The binder covers a mostly helical patch on 4-methylmuconolactone methylisomerase (MmlI) from Cupriavidus, where two helical stretches and an adjoining loop present a mix of charged and nonpolar side chains. It is a 119-residue nanobody, numbered sequentially along its chain rather than by an antibody scheme. All structures and outcomes here are computed predictions, and none has been measured.

Target sequence: MIRMLYLLVKPEGMSDDTFRAECLRHDEMSRGVPGLHKYEVRLVAEQPTDTHVPFFDIGHVDAIGECWFENEAAYESYLASDIRKEWFEHGKTFIGQLKPFRTAPVSGDDNVAG

Starting nanobody: EVQLLESGGGLVQPGGSLRLSCAASGRTSTILNMAWFRQAPGKERELVSEIWGNGYIDYADSVKGRFTISRDNSKNTLYLQMNSLKPEDTAVYYCNARTFYDGKFTDYWGQGTLVTVSS

Co-folded model of the target and the binder:
């Protein structure tokens, strides 16, 4: 599957309670988005700094999101959907900063399940 | 701006089958999910089954294995195949569509179709 990972920072001035509520709304909406196989969002509970290798400081992060797409055709359907556009408009109301990553498996490639 | 029209209700004997249909029209591209609800006399309306735009489907425990929800996207029509019907399935069945548009969640409802299961 194609897997996109996102680091999320809430807008300046937004309360933690409001951010959590909007994450839940975003998650509920995600099931309506064609081509989006799965969406998951997790709140960052802590950012540890005591690491066995040199620490890499990425700054504050409020949540981590992930999108799964079965294949490139599903991803293209997702990009074209009207519901995805509305889902992104909702995202703009509670996501102040976003850092996306398209990931790949350590062994093999993104599967071509069909 | 979504209109829903149910059909397919009627009188059926216990153990029988019915197929409900719900035709959706209007701004259907903003629909997140569609669902069947039912309301028996003197009871609160309850969710029977739902289907989401990504293909997720859920059933109330009381109908699981007997009812099947499906959607024909080419006709914007929701279906509920009801098998092994019981007297306790007697209710008015409502089609629901939940939309998200212009920052708002909106629920649209059909008029309902009566299902009576009686000998």
């Amino acid at each position: 599957m194609i897997r996109m990972l996102y680091l999320l920072v809430k807008p300046e001035g937004m309360s933690d309670d409001t951010f959590r509520a909007e994450c839940l709304r975003h998650d509920e909406m995600s099931r309506g988005v064609p081509g989006l196989h799965k969406y998951e969002v997790r709140l960052v509970a802590e950012q540890p700094t005591d690491t066995h290798v040199p620490f890499f400081d990425i700054g504050h992060v409020d949540a981590i999101g992930e999108c799964w797409f079965e294949n490139e055709a599903a991803y293209e359907s997702y990009l074209a959907s009207d519901i995805r556009k509305e889902w992104f408009e909702h995202g703009k109301t509670f996501i102040g900063q976003l850092k996306p990553f398209r990931t790949a498996p350590v062994s093999g490639d993104d599967n071509v399940a069909g | 701006e979504v209109q829903l029209l149910e059909s397919g209700g009627g009188l059926v004997q216990p153990g029988g089958s019915l197929r409900l249909s719900c035709a959706a029209s209007g701004r259907t591209s903003t629909i997140l999910n569609m669902a069947w609800f039912r309301q028996a006399p003197g009871k609160e309306r309850e969710l029977v089954s739902e289907i989401w735009g990504n293909g997720y489907i859920d059933y109330a425990d009381s109908v699981k294995g007997r009812f099947t929800i499906s959607r024909d996207n080419s006709k914007n029509t929701l279906y509920l195949q009801m098998n092994s019907l019981k007297p306790e399935d007697t209710a008015v069945y409502y089609c629901n569509a939940r939309t998200f548009y212009d920052g708002k969640f909106t629920d649209y409802w059909g008029q309902g179709t009566l299902v009576t299961v009686s000998s």

At the start, the binder's CDR1 meets target G32, D82 and I83, and its CDR2 gathers around target R31. CDR3 reaches target R25, E28, M29, E86 and H90. Every substitution is made in the binder, on the current lead, meaning the best design so far.

## Design 1: T30P/D102I

What happens when T30P in CDR1 is combined with D102I in CDR3?

Prediction: Binding is predicted to be weaker. T30 originally grazes target I83, and the backbone of D102 hydrogen-bonds to target E86. The variant has no reliable pose. Proline restricts the backbone and isoleucine replaces a charge with a greasy branch, so either could disturb its loop.

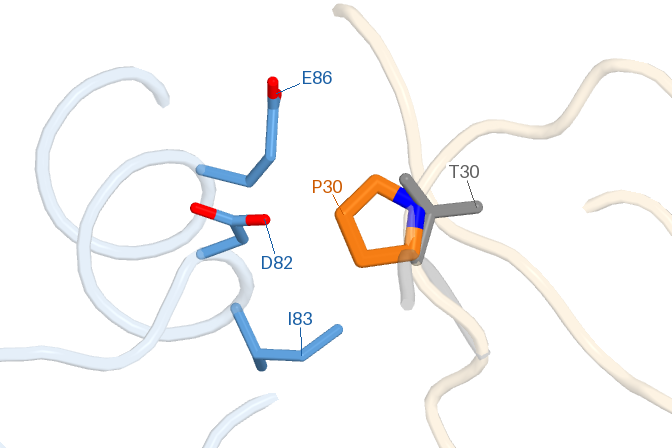
T30P near target D82, I83 and E86, with the old side chain gray, the new one orange and target residues blue. Here and below, any dashes link polar atoms that lie close in one sampled model; the description keeps to bonds found in a majority of the models.

## Design 2: L32Q

How does the complex respond to L32Q in CDR1?

Prediction: The substitution is predicted to destabilize the complex. L32 rests against target G32 and I83, whereas the glutamine variant cannot be placed with confidence. This nonpolar spot probably offers an amide little to make up for the water it would shed.

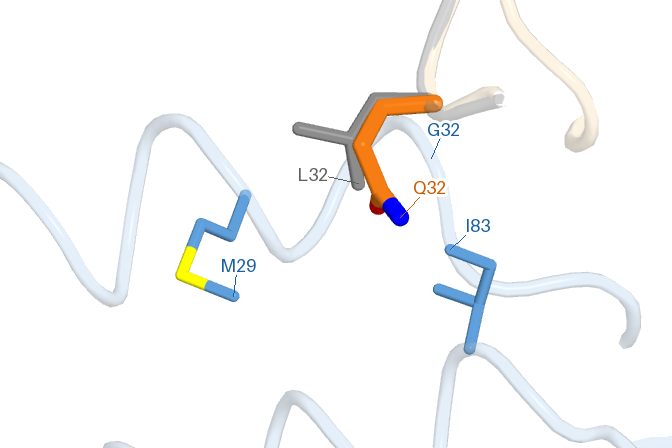
L32Q laid onto the earlier pose, beside target M29, G32 and I83.

## Design 3: S29V

What is the effect of S29V in CDR1?

Prediction: Valine is predicted to impair binding. S29 both touches and hydrogen-bonds to target D82, and no dependable pose emerges once it is replaced. Valine is branched and has no hydroxyl, which plausibly makes it a poor neighbor for a carboxylate.

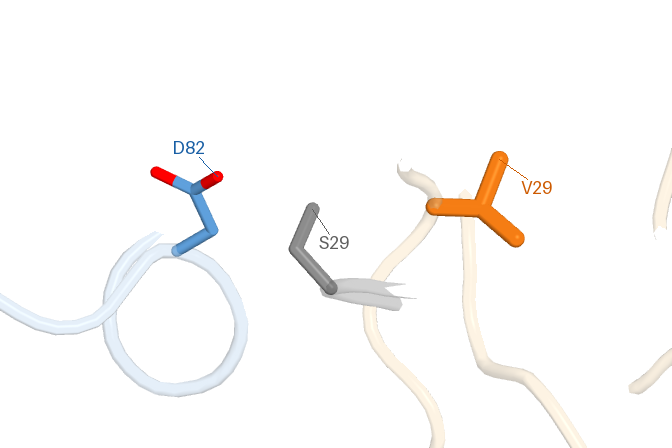
S29V laid onto the earlier pose, beside target D82.

## Design 4: S29D

What does S29D do at the same position?

Prediction: Predicted binding is about the same, and the starting design remains the current lead. The nanobody takes a different pose, in which D29 has no consistent target contact in place of serine's bond to target D82. The tie therefore says little about whether two carboxylates could sit together in the original arrangement.

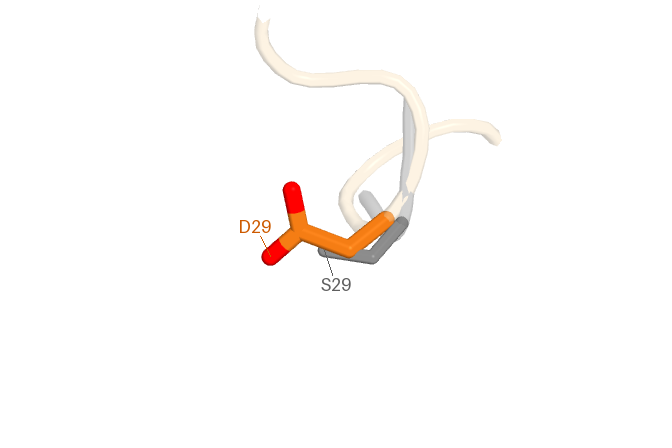
S29D with the old binder laid onto the new pose, where no target residue is close enough to draw.

## Design 5: W52R

How does W52R in CDR2 affect the complex?

Prediction: Predicted binding is weaker. W52 lies against target R31, and the arginine variant finds no convincing pose. A broad indole ring suits an arginine side chain, so the likely cost is the loss of that surface, perhaps compounded by bringing two positive charges together.

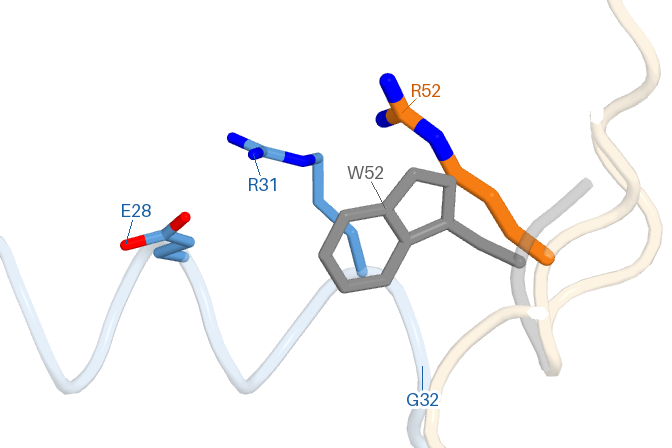
W52R with target E28, R31 and G32.

## Design 6: F105E

What follows from F105E in CDR3?

Prediction: Glutamate is predicted to improve binding, and this design becomes the current lead. F105 sits against target R25 and M29, which E105 only brushes. Elsewhere, binder Y56 gains contact with target R31 and binder Y101 with target E86, while the salt bridge from binder R98 to target E28 is lost. A negative charge near R25 may help, but no salt bridge appears there in this model, and the contacts explain the gain only in part.

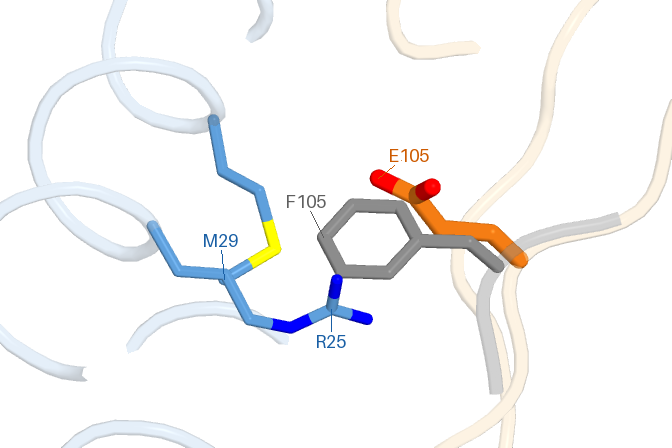
F105E with target R25 and M29.

## Design 7: W52F

What happens with W52F in CDR2?

Prediction: Phenylalanine is predicted to destabilize the complex severely. The tryptophan's contact with target R31 gives way to an uncertain pose. Since both arginine and phenylalanine fall short, the position seems to need the size or shape of the indole, and an aromatic ring alone is not enough.

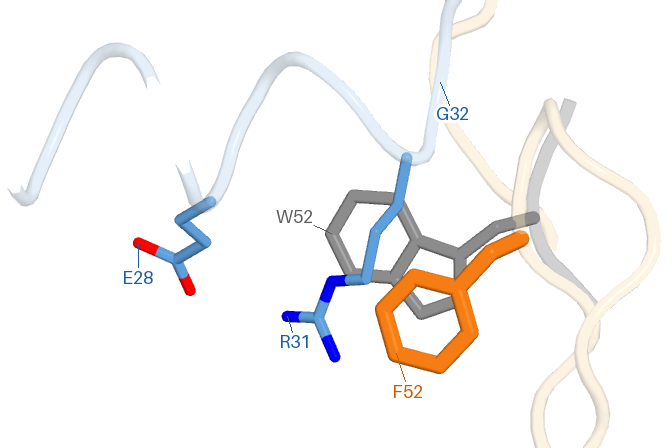
W52F laid onto the earlier pose, beside target E28, R31 and G32.

## Design 8: S29Y/G53R

What comes of pairing S29Y in CDR1 with G53R in CDR2?

Prediction: Predicted binding is far weaker. In the current lead, S29 hydrogen-bonds to target D82 and G53 makes a backbone-to-backbone hydrogen bond with target R31. The variant has no trustworthy pose. Both substitutions add bulk where the chains come close, and their effects cannot be separated.

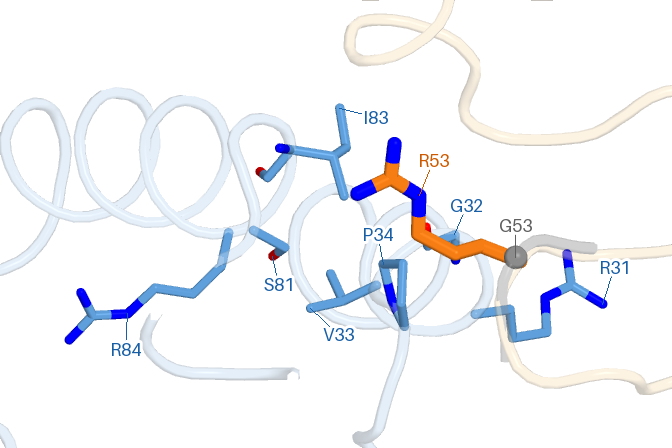
G53R laid onto the earlier pose, with nearby target residues including R31, G32, P34 and I83.

## Design 9: S29H

How does S29H fare in CDR1?

Prediction: Histidine is predicted to impair binding greatly. Serine's hydrogen bond to target D82 has no identifiable replacement, because the pose is unresolved. Histidine can donate such a bond, so polarity alone seems insufficient. Together with valine and aspartate, it suggests that the original pose favors a small hydroxyl here.

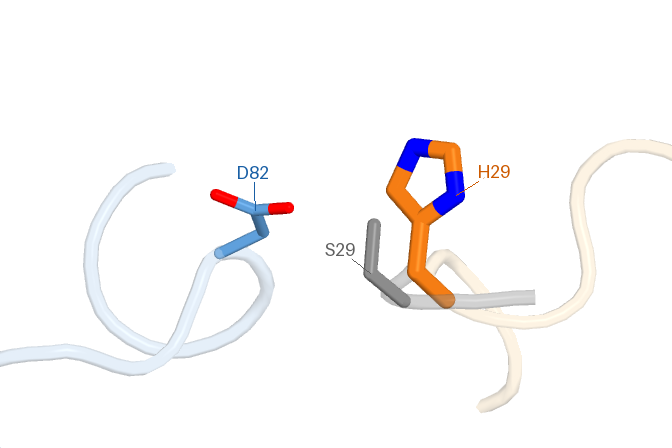
S29H with target D82.

## Design 10: N54D/Y101S

What is the result of N54D in CDR2 together with Y101S in CDR3?

Prediction: The pair is predicted to destabilize the complex markedly. N54 touches target R31 and bonds to it backbone to backbone, while Y101 leans on target E86. The variant cannot be positioned reliably. Aspartate might seem a natural partner for R31, but it arrives with the loss of a tyrosine ring, so neither substitution can be judged alone.

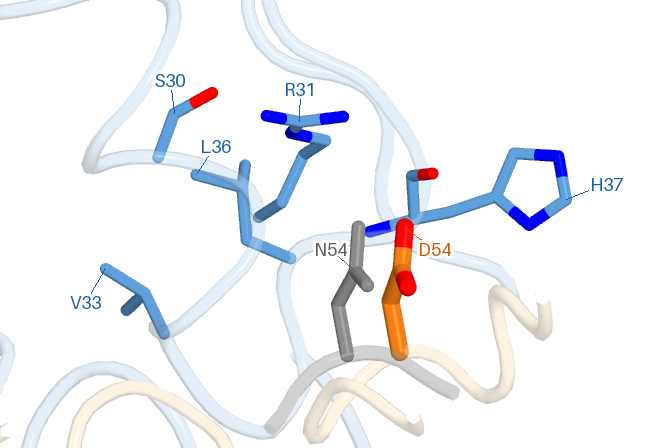
N54D laid onto the earlier pose, with nearby target residues including R31, L36 and H37.

## Design 11: G53S

What does G53S do in CDR2?

Prediction: Binding is predicted to be much weaker. G53 supplies a main-chain hydrogen bond to target R31, and with serine no credible pose is found. Glycine may permit a close approach or a backbone shape that even a small side chain hinders.

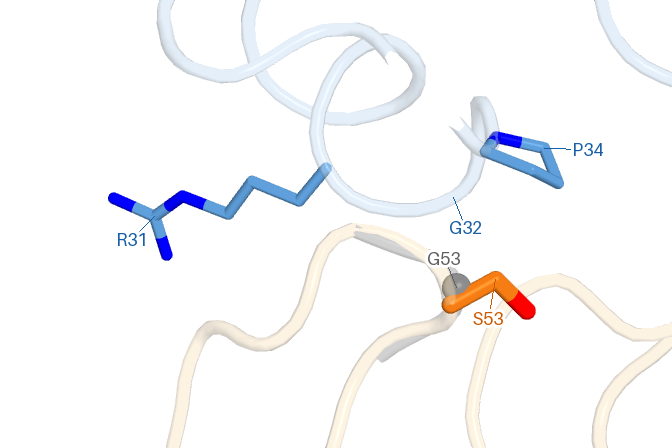
G53S with target R31, G32 and P34.

## Design 12: E105D

How does E105D in CDR3 compare?

Prediction: Predicted binding is essentially unchanged, and E105 is kept. Glutamate lightly touches target R25 and M29, whereas aspartate forms a salt bridge with R25. The two acids may offer similar charge complementarity, and a new salt bridge need not bring a net gain.

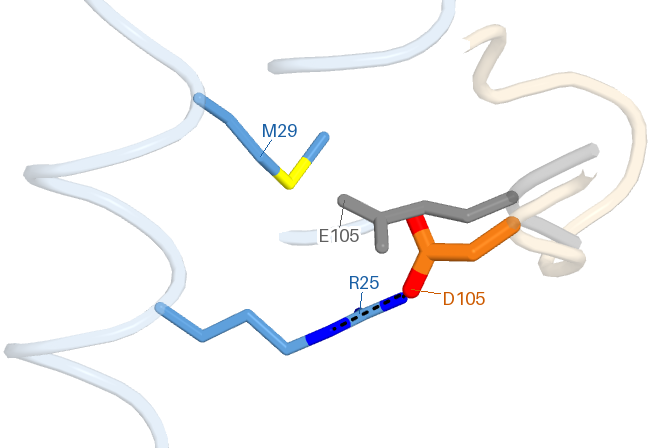
E105D with target R25 and M29.

## Design 13: Y56D/F100Y

What happens when Y56D in CDR2 accompanies F100Y in CDR3?

Prediction: The pair is predicted to stabilize the complex, and both substitutions join F105E in the current lead. Where Y56 rests on target R31, D56 forms a salt bridge, and binder D58 gains another to the same arginine. Y100 keeps phenylalanine's contacts with target M29, E86 and H90. The acidic pair around R31 is a plausible explanation, although the added hydroxyl could also contribute.

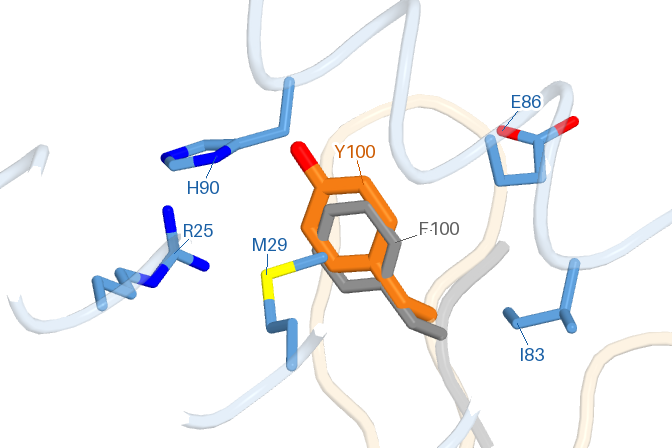
F100Y with target R25, M29, I83, E86 and H90.

## Design 14: T106S

What is the effect of T106S in CDR3?

Prediction: Predicted binding stays about level, so T106 remains. Neither threonine nor serine makes a lasting contact with the target, which fits the indifference to losing a methyl group.

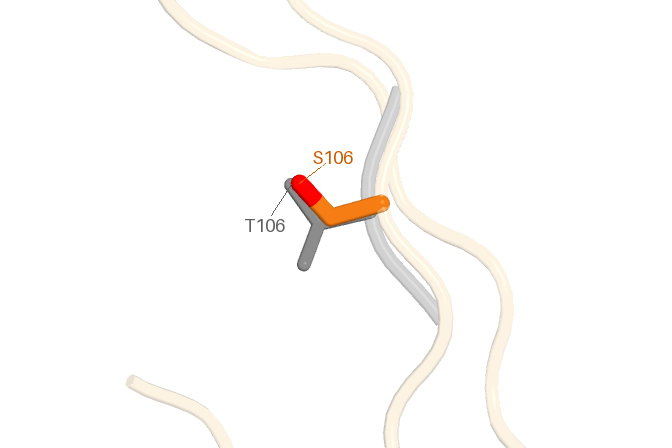
T106S, with no target residue close enough to draw.

## Design 15: Y100K

How does the complex respond to Y100K in CDR3?

Prediction: Lysine is predicted to impair binding sharply. Y100 spans target M29, E86 and H90, but K100 retains only M29, and binder Y101 also loses its contact with E86. No salt bridge to E86 appears. A flexible chain apparently cannot cover this surface as a flat ring does.

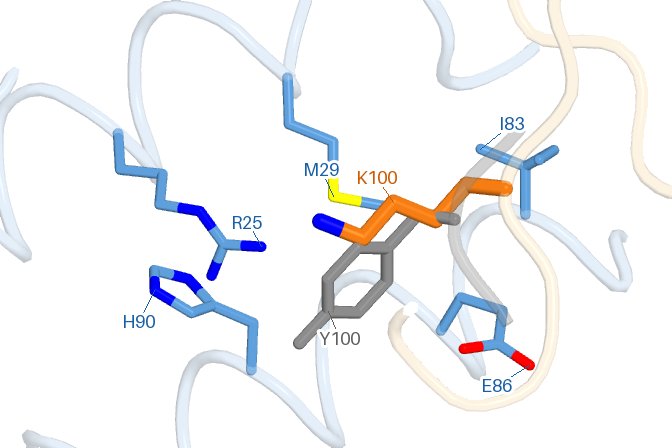
Y100K with target R25, M29, I83, E86 and H90.

## Design 16: Y100S

What does Y100S do at that position?

Prediction: Predicted binding is weaker. Tyrosine's packing against target M29, E86 and H90 dwindles to glancing contacts with M29, I83 and E86. Binder Y101 again leaves E86, though the backbone of binder G103 gains a hydrogen bond to it. The ring, shared by phenylalanine and tyrosine, seems to matter more than a hydroxyl.

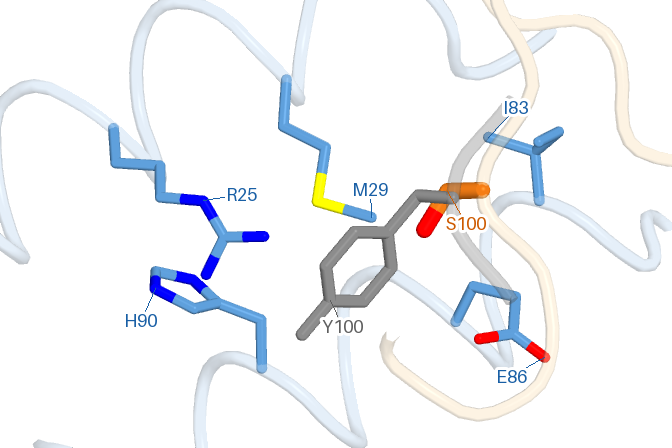
Y100S with target R25, M29, I83, E86 and H90.

## Design 17: T30V

What follows from T30V in CDR1?

Prediction: Valine is predicted to improve binding and is carried into the current lead. T30 only skims target I83 and E86, while V30 settles against target D82. Swapping a hydroxyl for a methyl keeps the branched shape and may allow a snugger fit, without the backbone restriction of the proline in design 1.

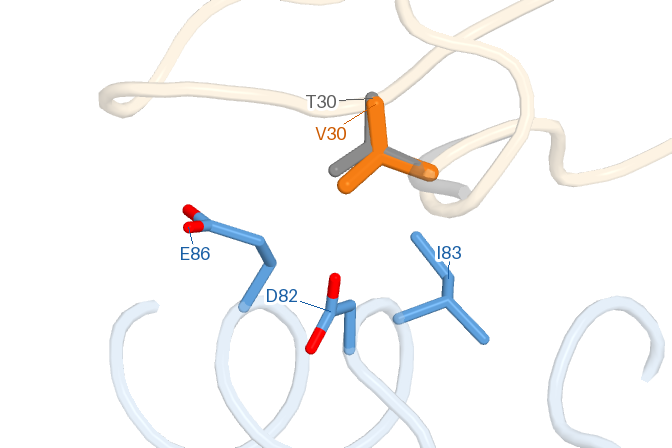
T30V with target D82, I83 and E86.

## Design 18: G53S

What does G53S do in the current lead, which now carries V30, D56 and Y100?

Prediction: Serine is predicted to destabilize the complex, though less severely than in design 11. Here S53 touches target G32 and P34, but glycine's backbone hydrogen bond to target R31 is gone. The new contacts apparently do not repay that loss, and G53 stays.

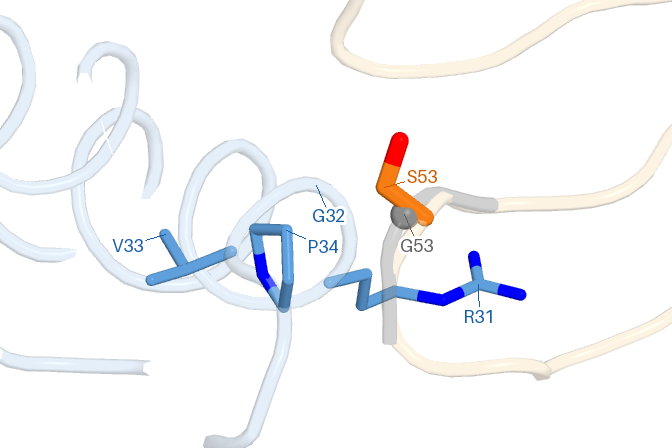
G53S with target R31, G32, V33 and P34.

## What the target wants

The best design overall is design 17, carrying T30V/Y56D/F100Y/F105E. Its interface is modelled with confidence, and its predicted binding is far stronger than that of the starting nanobody.

Final sequence: EVQLLESGGGLVQPGGSLRLSCAASGRTSVILNMAWFRQAPGKERELVSEIWGNGDIDYADSVKGRFTISRDNSKNTLYLQMNSLKPEDTAVYYCNARTYYDGKETDYWGQGTLVTVSS

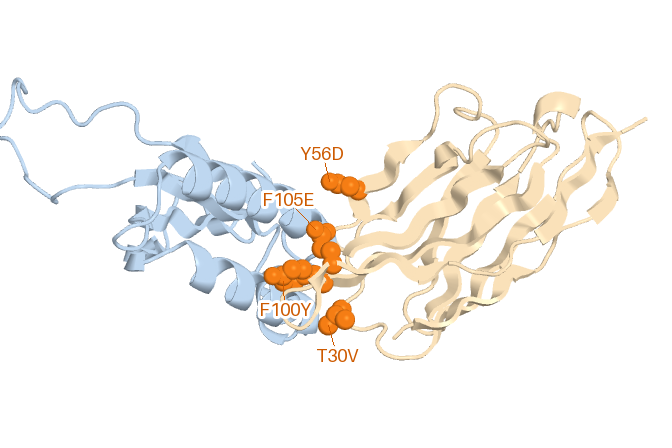
The whole final complex, with the target pale blue, the binder pale orange and side chains that differ from the start as orange spheres.

The predictions favor a CDR2 built around target R31. Binder W52 supplies a broad ring, G53 and N54 bond to the arginine's backbone, and D56 and D58 pair with its charge. In CDR1, they favor a small hydroxyl at 29 and valine at 30 against target D82, with nonpolar leucine at 32 over target M29, G32 and I83.

In CDR3, they favor an aromatic ring at 100 across target M29, E86 and H90, and either acid at 105 near target R25. In the final model, binder E105 forms a salt bridge with R25, R98 again pairs with target E28, and Y101 and the backbone of D102 engage target E86.

The predictions argue against replacing binder W52, adding a side chain at 53, placing valine or a ring at 29, making 32 polar, or removing the ring at 100.